The binder covered a mixed patch on a thioredoxin domain protein from Clostridia: a polar helix near the N-terminus, neighboring strands and loops dotted with charges, and an aromatic-rich helix near the C-terminus.

Target sequence: MVKIIDIENIEQIIKENDIVLLYFSTQDCGICTSLLPKLEEMLANYPKIKSFHIPIDEIPLASGKFSVFTVPTVIVYVDGKEAIREARFISMDTLEEKISKYYSFFFGETA

Starting minibinder, 77 residues: NNPTGPGSPIGRRRRAARRARRAAIIRRRLQWLARNAPGGMSEAEQARARREIERMTNDELWKLMVIVVAKMTPSDQ

In silico complex, binder last:
């Protein structure tokens, strides 16, 4: 997962890739620290998803740009548009269920 | 004559090609689901759905995809 230090290109990345996951955190968020490795473990099964880590305490403008009012927050863009938004108490099972459906829809038709 | 930036002629063609490819993927998958819907639709209803999908804009296809994906079960994957 790529840590973002500059959000100027993120909108272009969202438009140019089939599926993009953004993970929003702060340094002092213990839940965020424990969730990140679970997200990375899940994403290993979805290699066509581009993923980015956005520390909003280091990039405060990201909160307003993406309407992120709490951490942790995960937003998934499909075809350049927001398709999934999970915040605060993120169930990895629920999140992966939603992600797998979009992934299968977009890439897995041959199965 | 080889810049790949988003505003260049090559960049504009690449973005258009990506949008067209993604729209084609979405349309084809929705067409497949319309033919293979597990419940409720007659053959005539399925044929109408396929014709409607064929005429949809990219925005309409995307919105329909969201609805359809929300209804998918593990057996649909």
């Amino acid at each position: 997962m790529v840590k973002i230090i500059d959000i100027e290109n993120i909108e272009q990345i969202i438009k140019e890739n089939d599926i993009v996951l953004l993970y929003f955190s702060t340094q002092d968020c213990g839940i965020c620290t424990s969730l990140l490795p679970k997200l990375e473990e899940m994403l290993a099964n979805y290699p066509k998803i581009k993923s980015f880590h956005i520390p909003i305490d280091e990039i405060p403008l990201a909160s307003g740009k993406f309407s992120v009012f709490t951490v942790p927050t995960v937003i998934v863009y499909v075809d350049g548009k927001e398709a999934i938004r999970e915040a605060r108490f993120i169930s990895m099972d629920t999140l992966e269920e939603k992600i797998s459906k979009y992934y299968s829809f977009f890439f897995g038709e041959t199965a | 004559n080889n810049p790949t930036g988003p505003g260049s002629p090559i960049g504009r063609r690449r973005r258009a090609a990506r949008r067209a490819r993604r729209a084609a993927i979405i349309r084809r998958r929705l067409q497949w689901l319309a033919r293979n819907a597990p419940g409720g639709m007659s053959e005539a209803e399925q044929a109408r759905a396929r014709r409607e999908i064929e005429r949809m804009t990219n925005d309409e296809l995307w919105k329909l995809m969201v609805i359809v994906v929300a209804k998918m079960t593990p057996s649909d994957q």

All structures and binding effects here were computed, so experiments might tell a different story.

The binder met this surface mainly through its first and third helices and its tail. Each mutant was made from the running best, initially the starting design, and compared with it. Mutations were always in the binder, and were carried forward only when the mutant ranked better.

## Trp32Lys + Met65Trp

Trp32, in the first helix, had no steady target contact, while Met65, in the third, lay against the target's Val78, Tyr102 and Phe105. The mutant ranked far worse. It could not be placed confidently on the target, perhaps because a rigid indole did not fit where flexible methionine had.

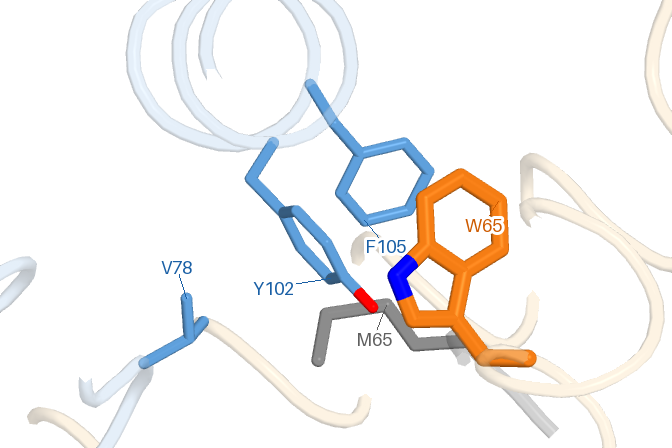
Met65Trp beside target Val78, Tyr102 and Phe105, with the old side chain gray, the new one orange and target residues blue. Only one of the repeated predictions is pictured each time, with dashes for its possible hydrogen bonds; the text follows the consensus of the predictions, so the two can differ.

## Ile26Ala + Arg28Glu

In the first helix, Ile26 touched the target's Phe105 and Phe106, and Arg28 had no lasting partner. The predicted loss was large, and no reliable pose emerged. Alanine probably gave up hydrophobic packing, though the charge reversal may also have mattered.

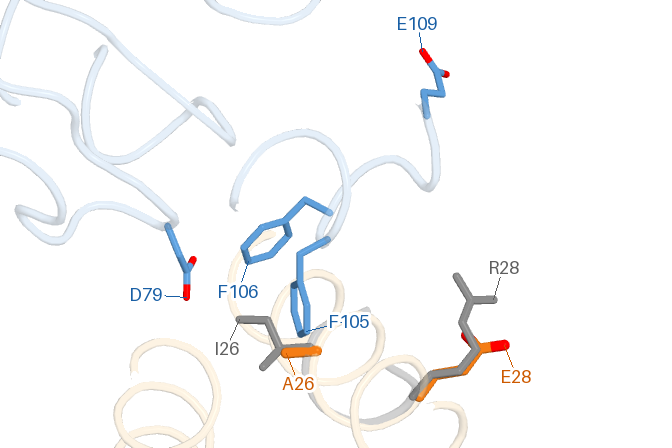
Ile26Ala and Arg28Glu with target Asp79, Phe105, Phe106 and Glu109.

## Trp62Asp + Gln77Ser

Third-helix Trp62 covered target Asp79, Lys81, Glu82 and Ala83 and hydrogen-bonded to the Val78 backbone. Gln77, ending the tail, met target Ser100, Lys101 and Ser104. This pair ranked far worse, leaving the binding mode uncertain. A small, negative aspartate was likely a poor substitute for a broad ring beside acidic residues.

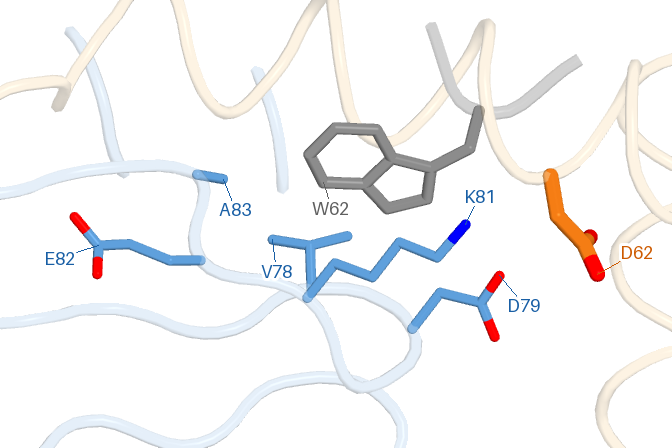
Trp62Asp laid onto the earlier pose, with target Val78, Asp79, Lys81, Glu82 and Ala83.

## Leu33Met + Met65Tyr

First-helix Leu33 shared the target's Phe105 with Met65, which also reached Val78 and Tyr102. A large predicted loss followed, with no dependable placement. Crowding by a ring at position 65 was again plausible, though not tested alone.

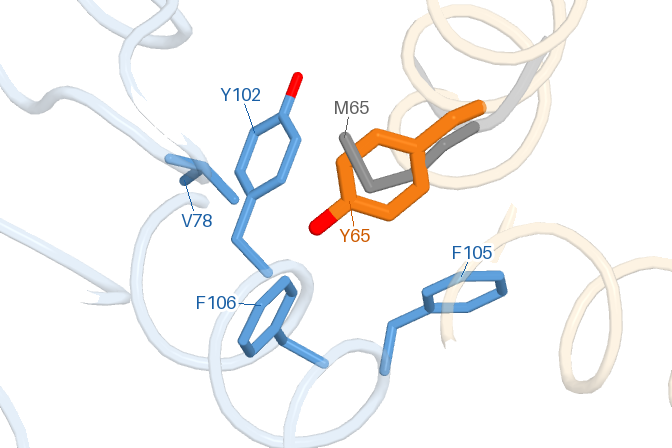
Met65Tyr with target Val78, Tyr102, Phe105 and Phe106.

## Arg21Glu + Val66Ile

First-helix Arg21 formed a salt bridge with target Asp18, and third-helix Val66 grazed target Tyr102. The mutant ranked worse. Ile66 packed against Tyr102, but the bridge vanished and the binder's Arg18 and Gln77 lost contacts too. Putting an acid near Asp18 may have cost more than the packing returned.

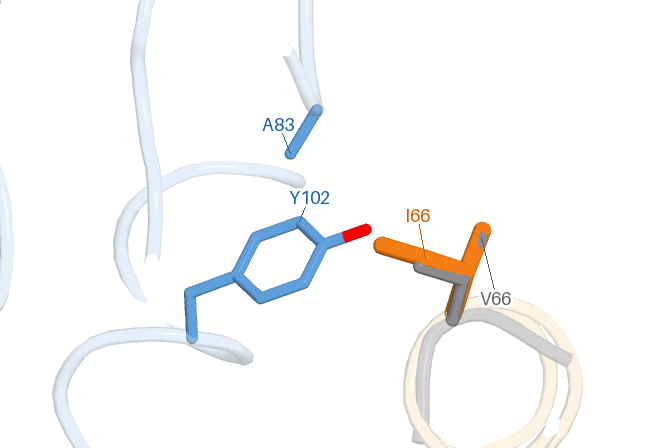
Val66Ile with target Ala83 and Tyr102.

## Arg28Asn + Val69Trp

Arg28 lacked a steady contact, whereas third-helix Val69 nestled among the target's Lys101, Tyr102 and Phe105. The result was a large predicted loss. No convincing complex formed, suggesting that tryptophan overfilled the valine's space.

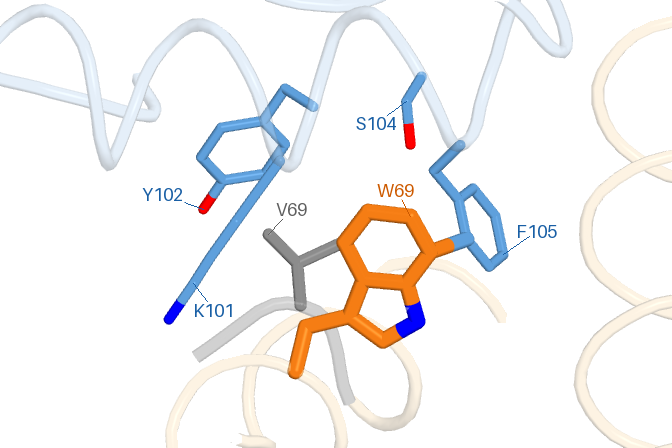
Val69Trp with target Lys101, Tyr102, Ser104 and Phe105.

## Arg15Gln + Ser75Ala

First-helix Arg15 only brushed target Gln12, and Ser75 in the tail had no regular partner. This mutant ranked better and became the running best. Gln15 lightly touched target Gln12 and Lys15, Ala75 stayed unengaged, and the binder's Ile26 gained packing against target Asp79. These small changes did not clearly explain the gain.

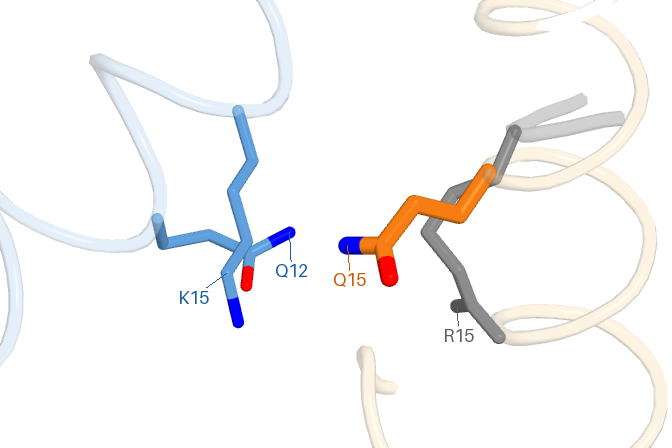
Arg15Gln with target Gln12 and Lys15.

## Val69Leu + Gln77Glu

Val69 sat against target Lys101, Tyr102 and Phe105, and Gln77 against Lys101 and Ser104. The pair brought a predicted loss. Leu69 kept its neighbors and added a backbone hydrogen bond to Lys101, but Glu77 nearly let go, and the binder's Ile26, Met65 and Met72 all lost some packing. The larger leucine may have nudged the surfaces apart.

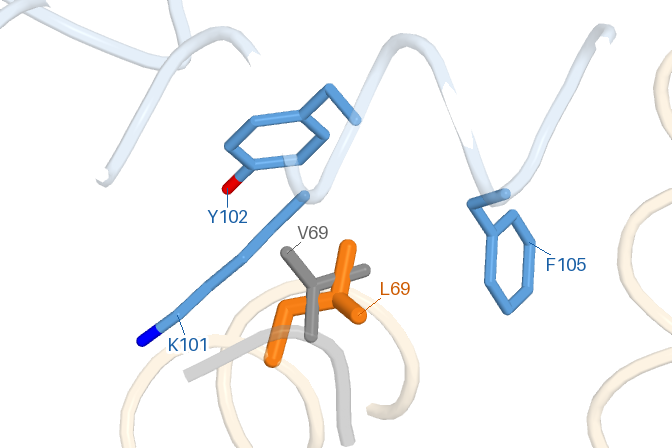
Val69Leu with target Lys101, Tyr102 and Phe105.

## Arg29Met + Trp32His

First-helix Arg29 rested on target Phe105 and hydrogen-bonded to the backbones of Phe105 and Glu109, while Trp32 remained unengaged. The mutant ranked better, and both mutations were kept.

Met29 lost the hydrogen bonds, but it and His32 both packed against Phe105. The pose shifted, with binder Arg14 replacing Arg18 as the partner of target Glu16, and binder Arg21 bridging to target Asp79. The smaller ring at position 32 may have settled against Phe105 more easily.

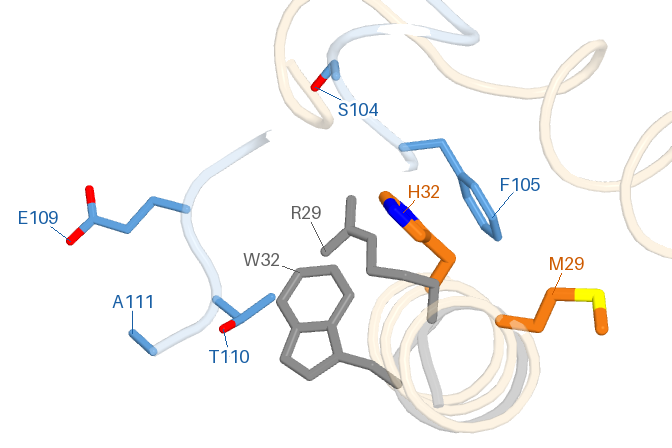
Arg29Met and Trp32His with target Ser104, Phe105, Glu109, Thr110 and Ala111.

## Ile25Phe + Trp62Val

First-helix Ile25 now touched target Asp79, Phe105 and Phe106, and Trp62 still lay across the target's strands. Replacing them ranked far worse and left no trustworthy pose. Valine lacked tryptophan's reach and side-chain hydrogen bond, a likely cause, though Phe25 might also have crowded its site.

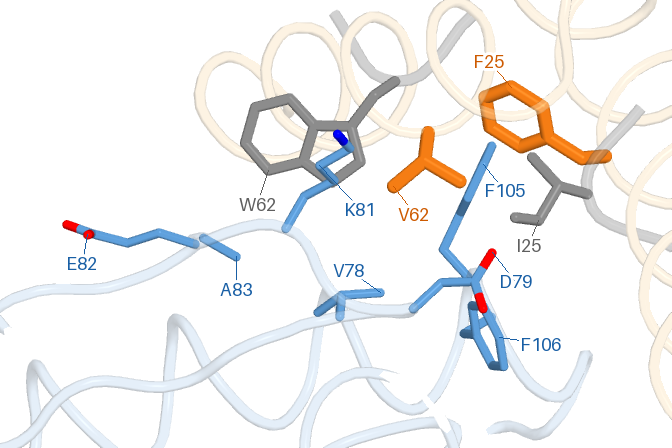
Trp62Val and Ile25Phe with target residues including Val78, Lys81, Phe105 and Phe106.

## Ala17Arg + His32Trp

First-helix Ala17 made no steady contact, and His32 leaned on target Phe105. The outcome was a predicted loss. Neither new residue engaged the target, which supported the idea that histidine suited position 32 better than tryptophan, although Arg17 could have contributed.

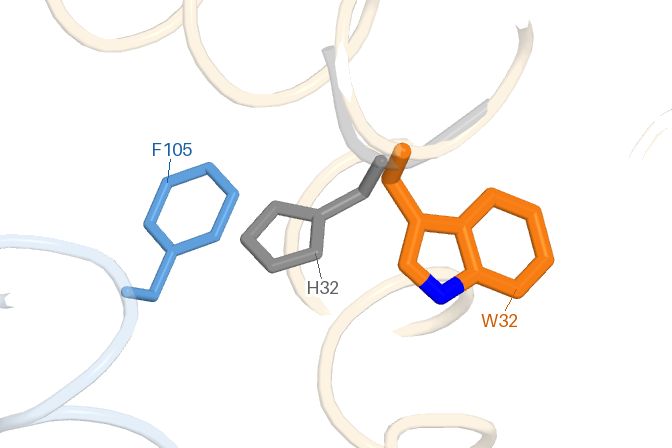
His32Trp with target Phe105.

## Asp76Ala + Gln77Leu

In the tail, Asp76 skimmed target Ser104, while Gln77 hydrogen-bonded to Ser100 and touched Lys101 and Ser104. The ranking was about unchanged, so the running best stood. Neither replacement held onto the target, suggesting that the tail's tip contributed little.

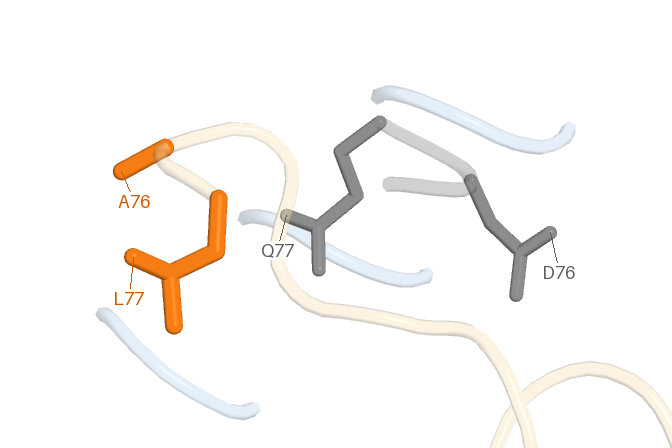
Gln77Leu and Asp76Ala, with the old binder laid onto the new pose and no target residue near enough to draw.

## Arg28Ser + Met72Asn

In the shifted pose, Arg28 lay against target Phe105 and Thr110 and hydrogen-bonded to the backbones of Phe106 and Gly108. Met72, in the tail, touched target Ser104 and Phe105 and made a backbone hydrogen bond to Lys101. This mutant ranked far worse. Ser28 retained only Phe105 and Asn72 hardly reached Lys101, so the short polar replacements probably sacrificed both packing and hydrogen bonding.

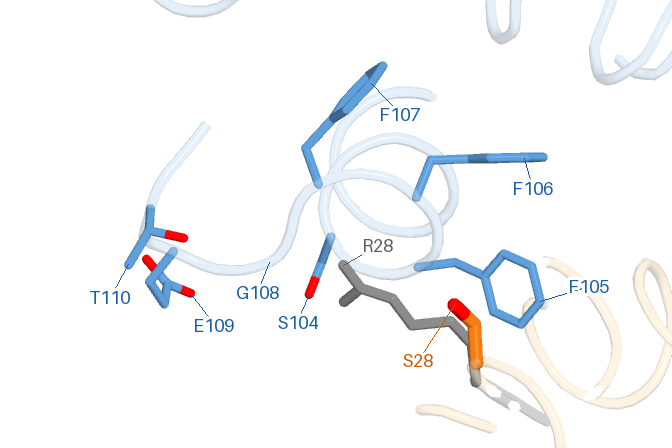
Arg28Ser with the target stretch from Ser104 to Thr110.

## Arg21Lys + Met65Gly

Arg21 bridged to target Asp79 and hydrogen-bonded to the Lys15 backbone, while Met65 contacted target Val78, Phe105 and Phe106. The predicted loss was large. Lys21 formed salt bridges with Asp18 and Asp79, but Gly65 scarcely met Phe105. Glycine was the likelier cause, since it removed hydrophobic packing and tends to destabilize helices.

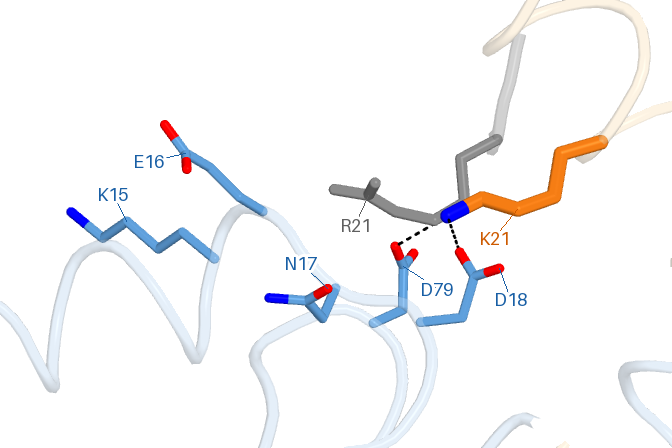
Arg21Lys with target Lys15, Glu16, Asn17, Asp18 and Asp79.

## Arg28Met + Val69Phe

Arg28 held the target backbone at Phe106 and Gly108, and Val69 sat among target Lys101, Tyr102 and Phe105. The mutant ranked far worse and had no well-defined pose. Methionine could not donate arginine's hydrogen bonds, and phenylalanine was probably too bulky for position 69.

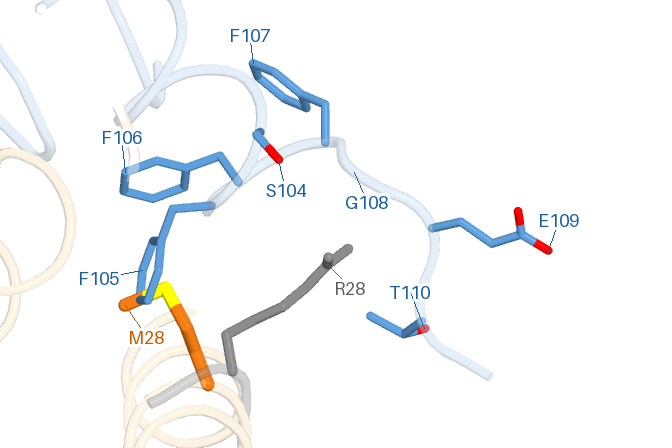
Arg28Met laid onto the earlier pose, with target Ser104 through Thr110.

## Trp62Tyr + Gln77His

Trp62 hydrogen-bonded to the target's Val78 backbone and covered Lys81, Glu82 and Ala83, while Gln77 met target Ser100, Lys101 and Ser104. A large predicted loss resulted. Tyr62 packed only against Lys81 and bonded to the Glu82 backbone instead, and His77 touched Ser100. Because Gln77 had seemed dispensable, losing the indole was the more probable explanation.

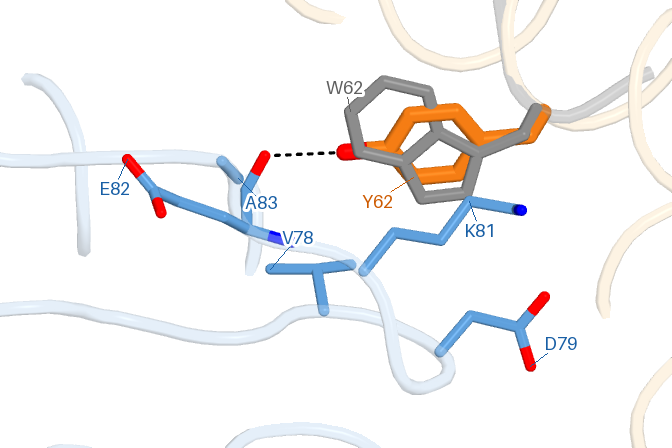
Trp62Tyr with target Val78, Asp79, Lys81, Glu82 and Ala83.

## Arg28Lys + Asp59Asn

Arg28 gripped the end of the target's aromatic-rich helix, and third-helix Asp59 formed a salt bridge with target Lys81. This mutant ranked about level and was not kept. Lys28 packed against Phe105 and Phe106 and preserved the hydrogen bond to the Phe106 backbone, while Asn59 only grazed Lys81. Another long, positive side chain apparently sufficed, and the bridge seemed optional.

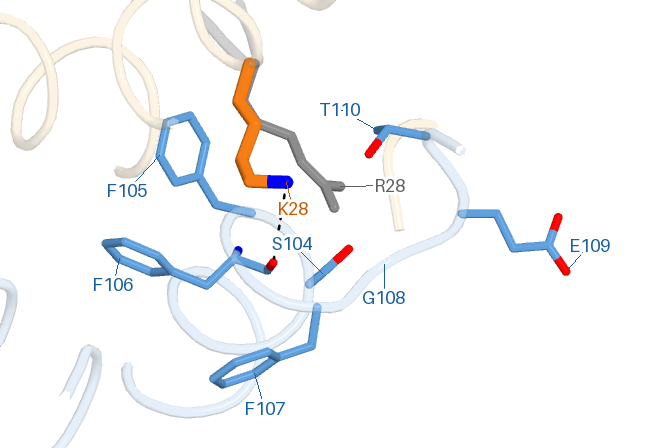
Arg28Lys with target Ser104 through Thr110.

## Met65Gly + Ala70Leu

Met65 filled the space by target Val78, Phe105 and Phe106, and third-helix Ala70 made a backbone hydrogen bond to target Lys101. The pair ranked far worse, with no confident placement. Removing methionine's packing was again a plausible cause, with leucine's share unknown.

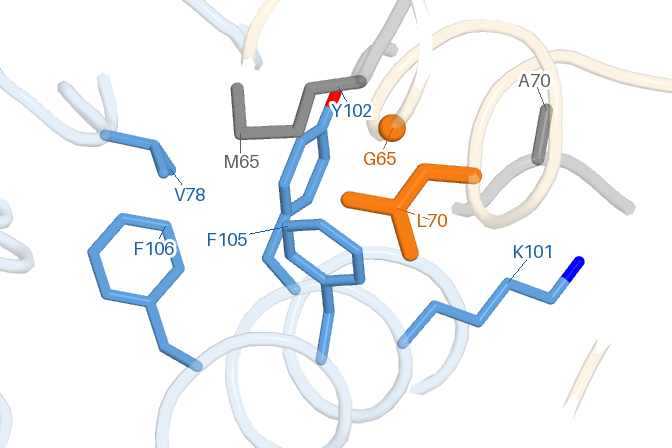
Met65Gly and Ala70Leu with target Val78, Lys101, Tyr102, Phe105 and Phe106.

## Met29Arg + Leu33Phe

Met29 rested on target Phe105, while Leu33 no longer had a steady contact. A predicted gain made this mutant the running best. Phe33 packed against Phe105, and the restored Arg29 hydrogen-bonded to that residue's backbone while touching it and Gly108.

The pose shifted again, returning binder Pro6 to target Gln12 and binder Arg18 to target Glu16. Aromatic packing and a hydrogen bond at the helix end may both have helped, but their effects were not separated.

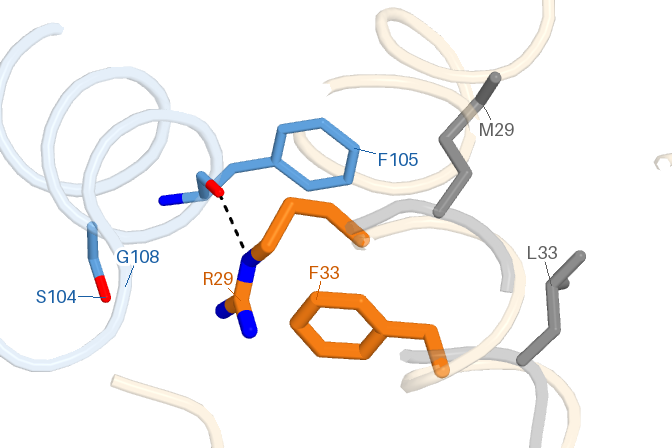
Met29Arg and Leu33Phe with target Ser104, Phe105 and Gly108.

## What the target wanted

That last mutant was the best overall. It carried Arg15Gln + Trp32His + Leu33Phe + Ser75Ala, ranked far better than the start and had a confidently predicted interface.

Final sequence: NNPTGPGSPIGRRRQAARRARRAAIIRRRLQHFARNAPGGMSEAEQARARREIERMTNDELWKLMVIVVAKMTPADQ

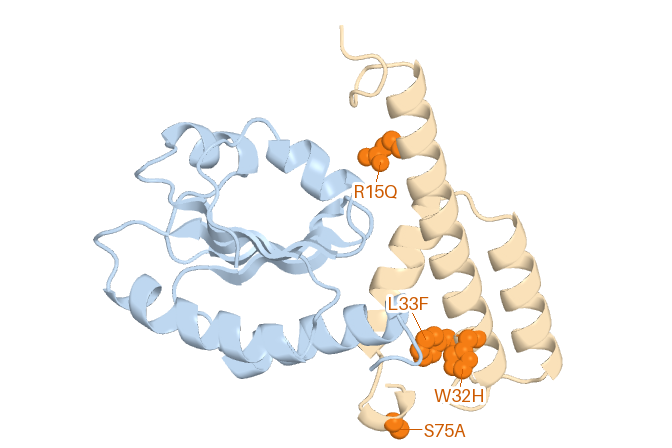
The final complex, with the target pale blue, the binder pale orange and side chains that differ from the start as orange spheres.

Since mutations came in pairs, lessons about single positions remained inferences. The predictions favored surrounding the target's Phe105 and Phe106 with nonpolar side chains, supplied by binder Ile25, Ile26, Leu30, Phe33, Met65, Val69 and Met72. They favored flexible methionine at 65, compact valine at 69 and histidine over tryptophan at 32. Across the target's strands, they preferred tryptophan at binder position 62, which offered both a broad face and a hydrogen bond to the target backbone.

Around this core, the predictions favored positive residues at binder positions 21 and 22, facing target Asp18 and Asp79, and a long hydrogen-bond donor at 28 or 29 to reach the end of the target's aromatic-rich helix. Binder Asp59 and the tail's tip appeared more forgiving. The changes to avoid, on these predictions, were rings or glycine at 65, extra bulk at 69, smaller residues at 62, an acid at 21, and trimming the side chains at 26 and 72.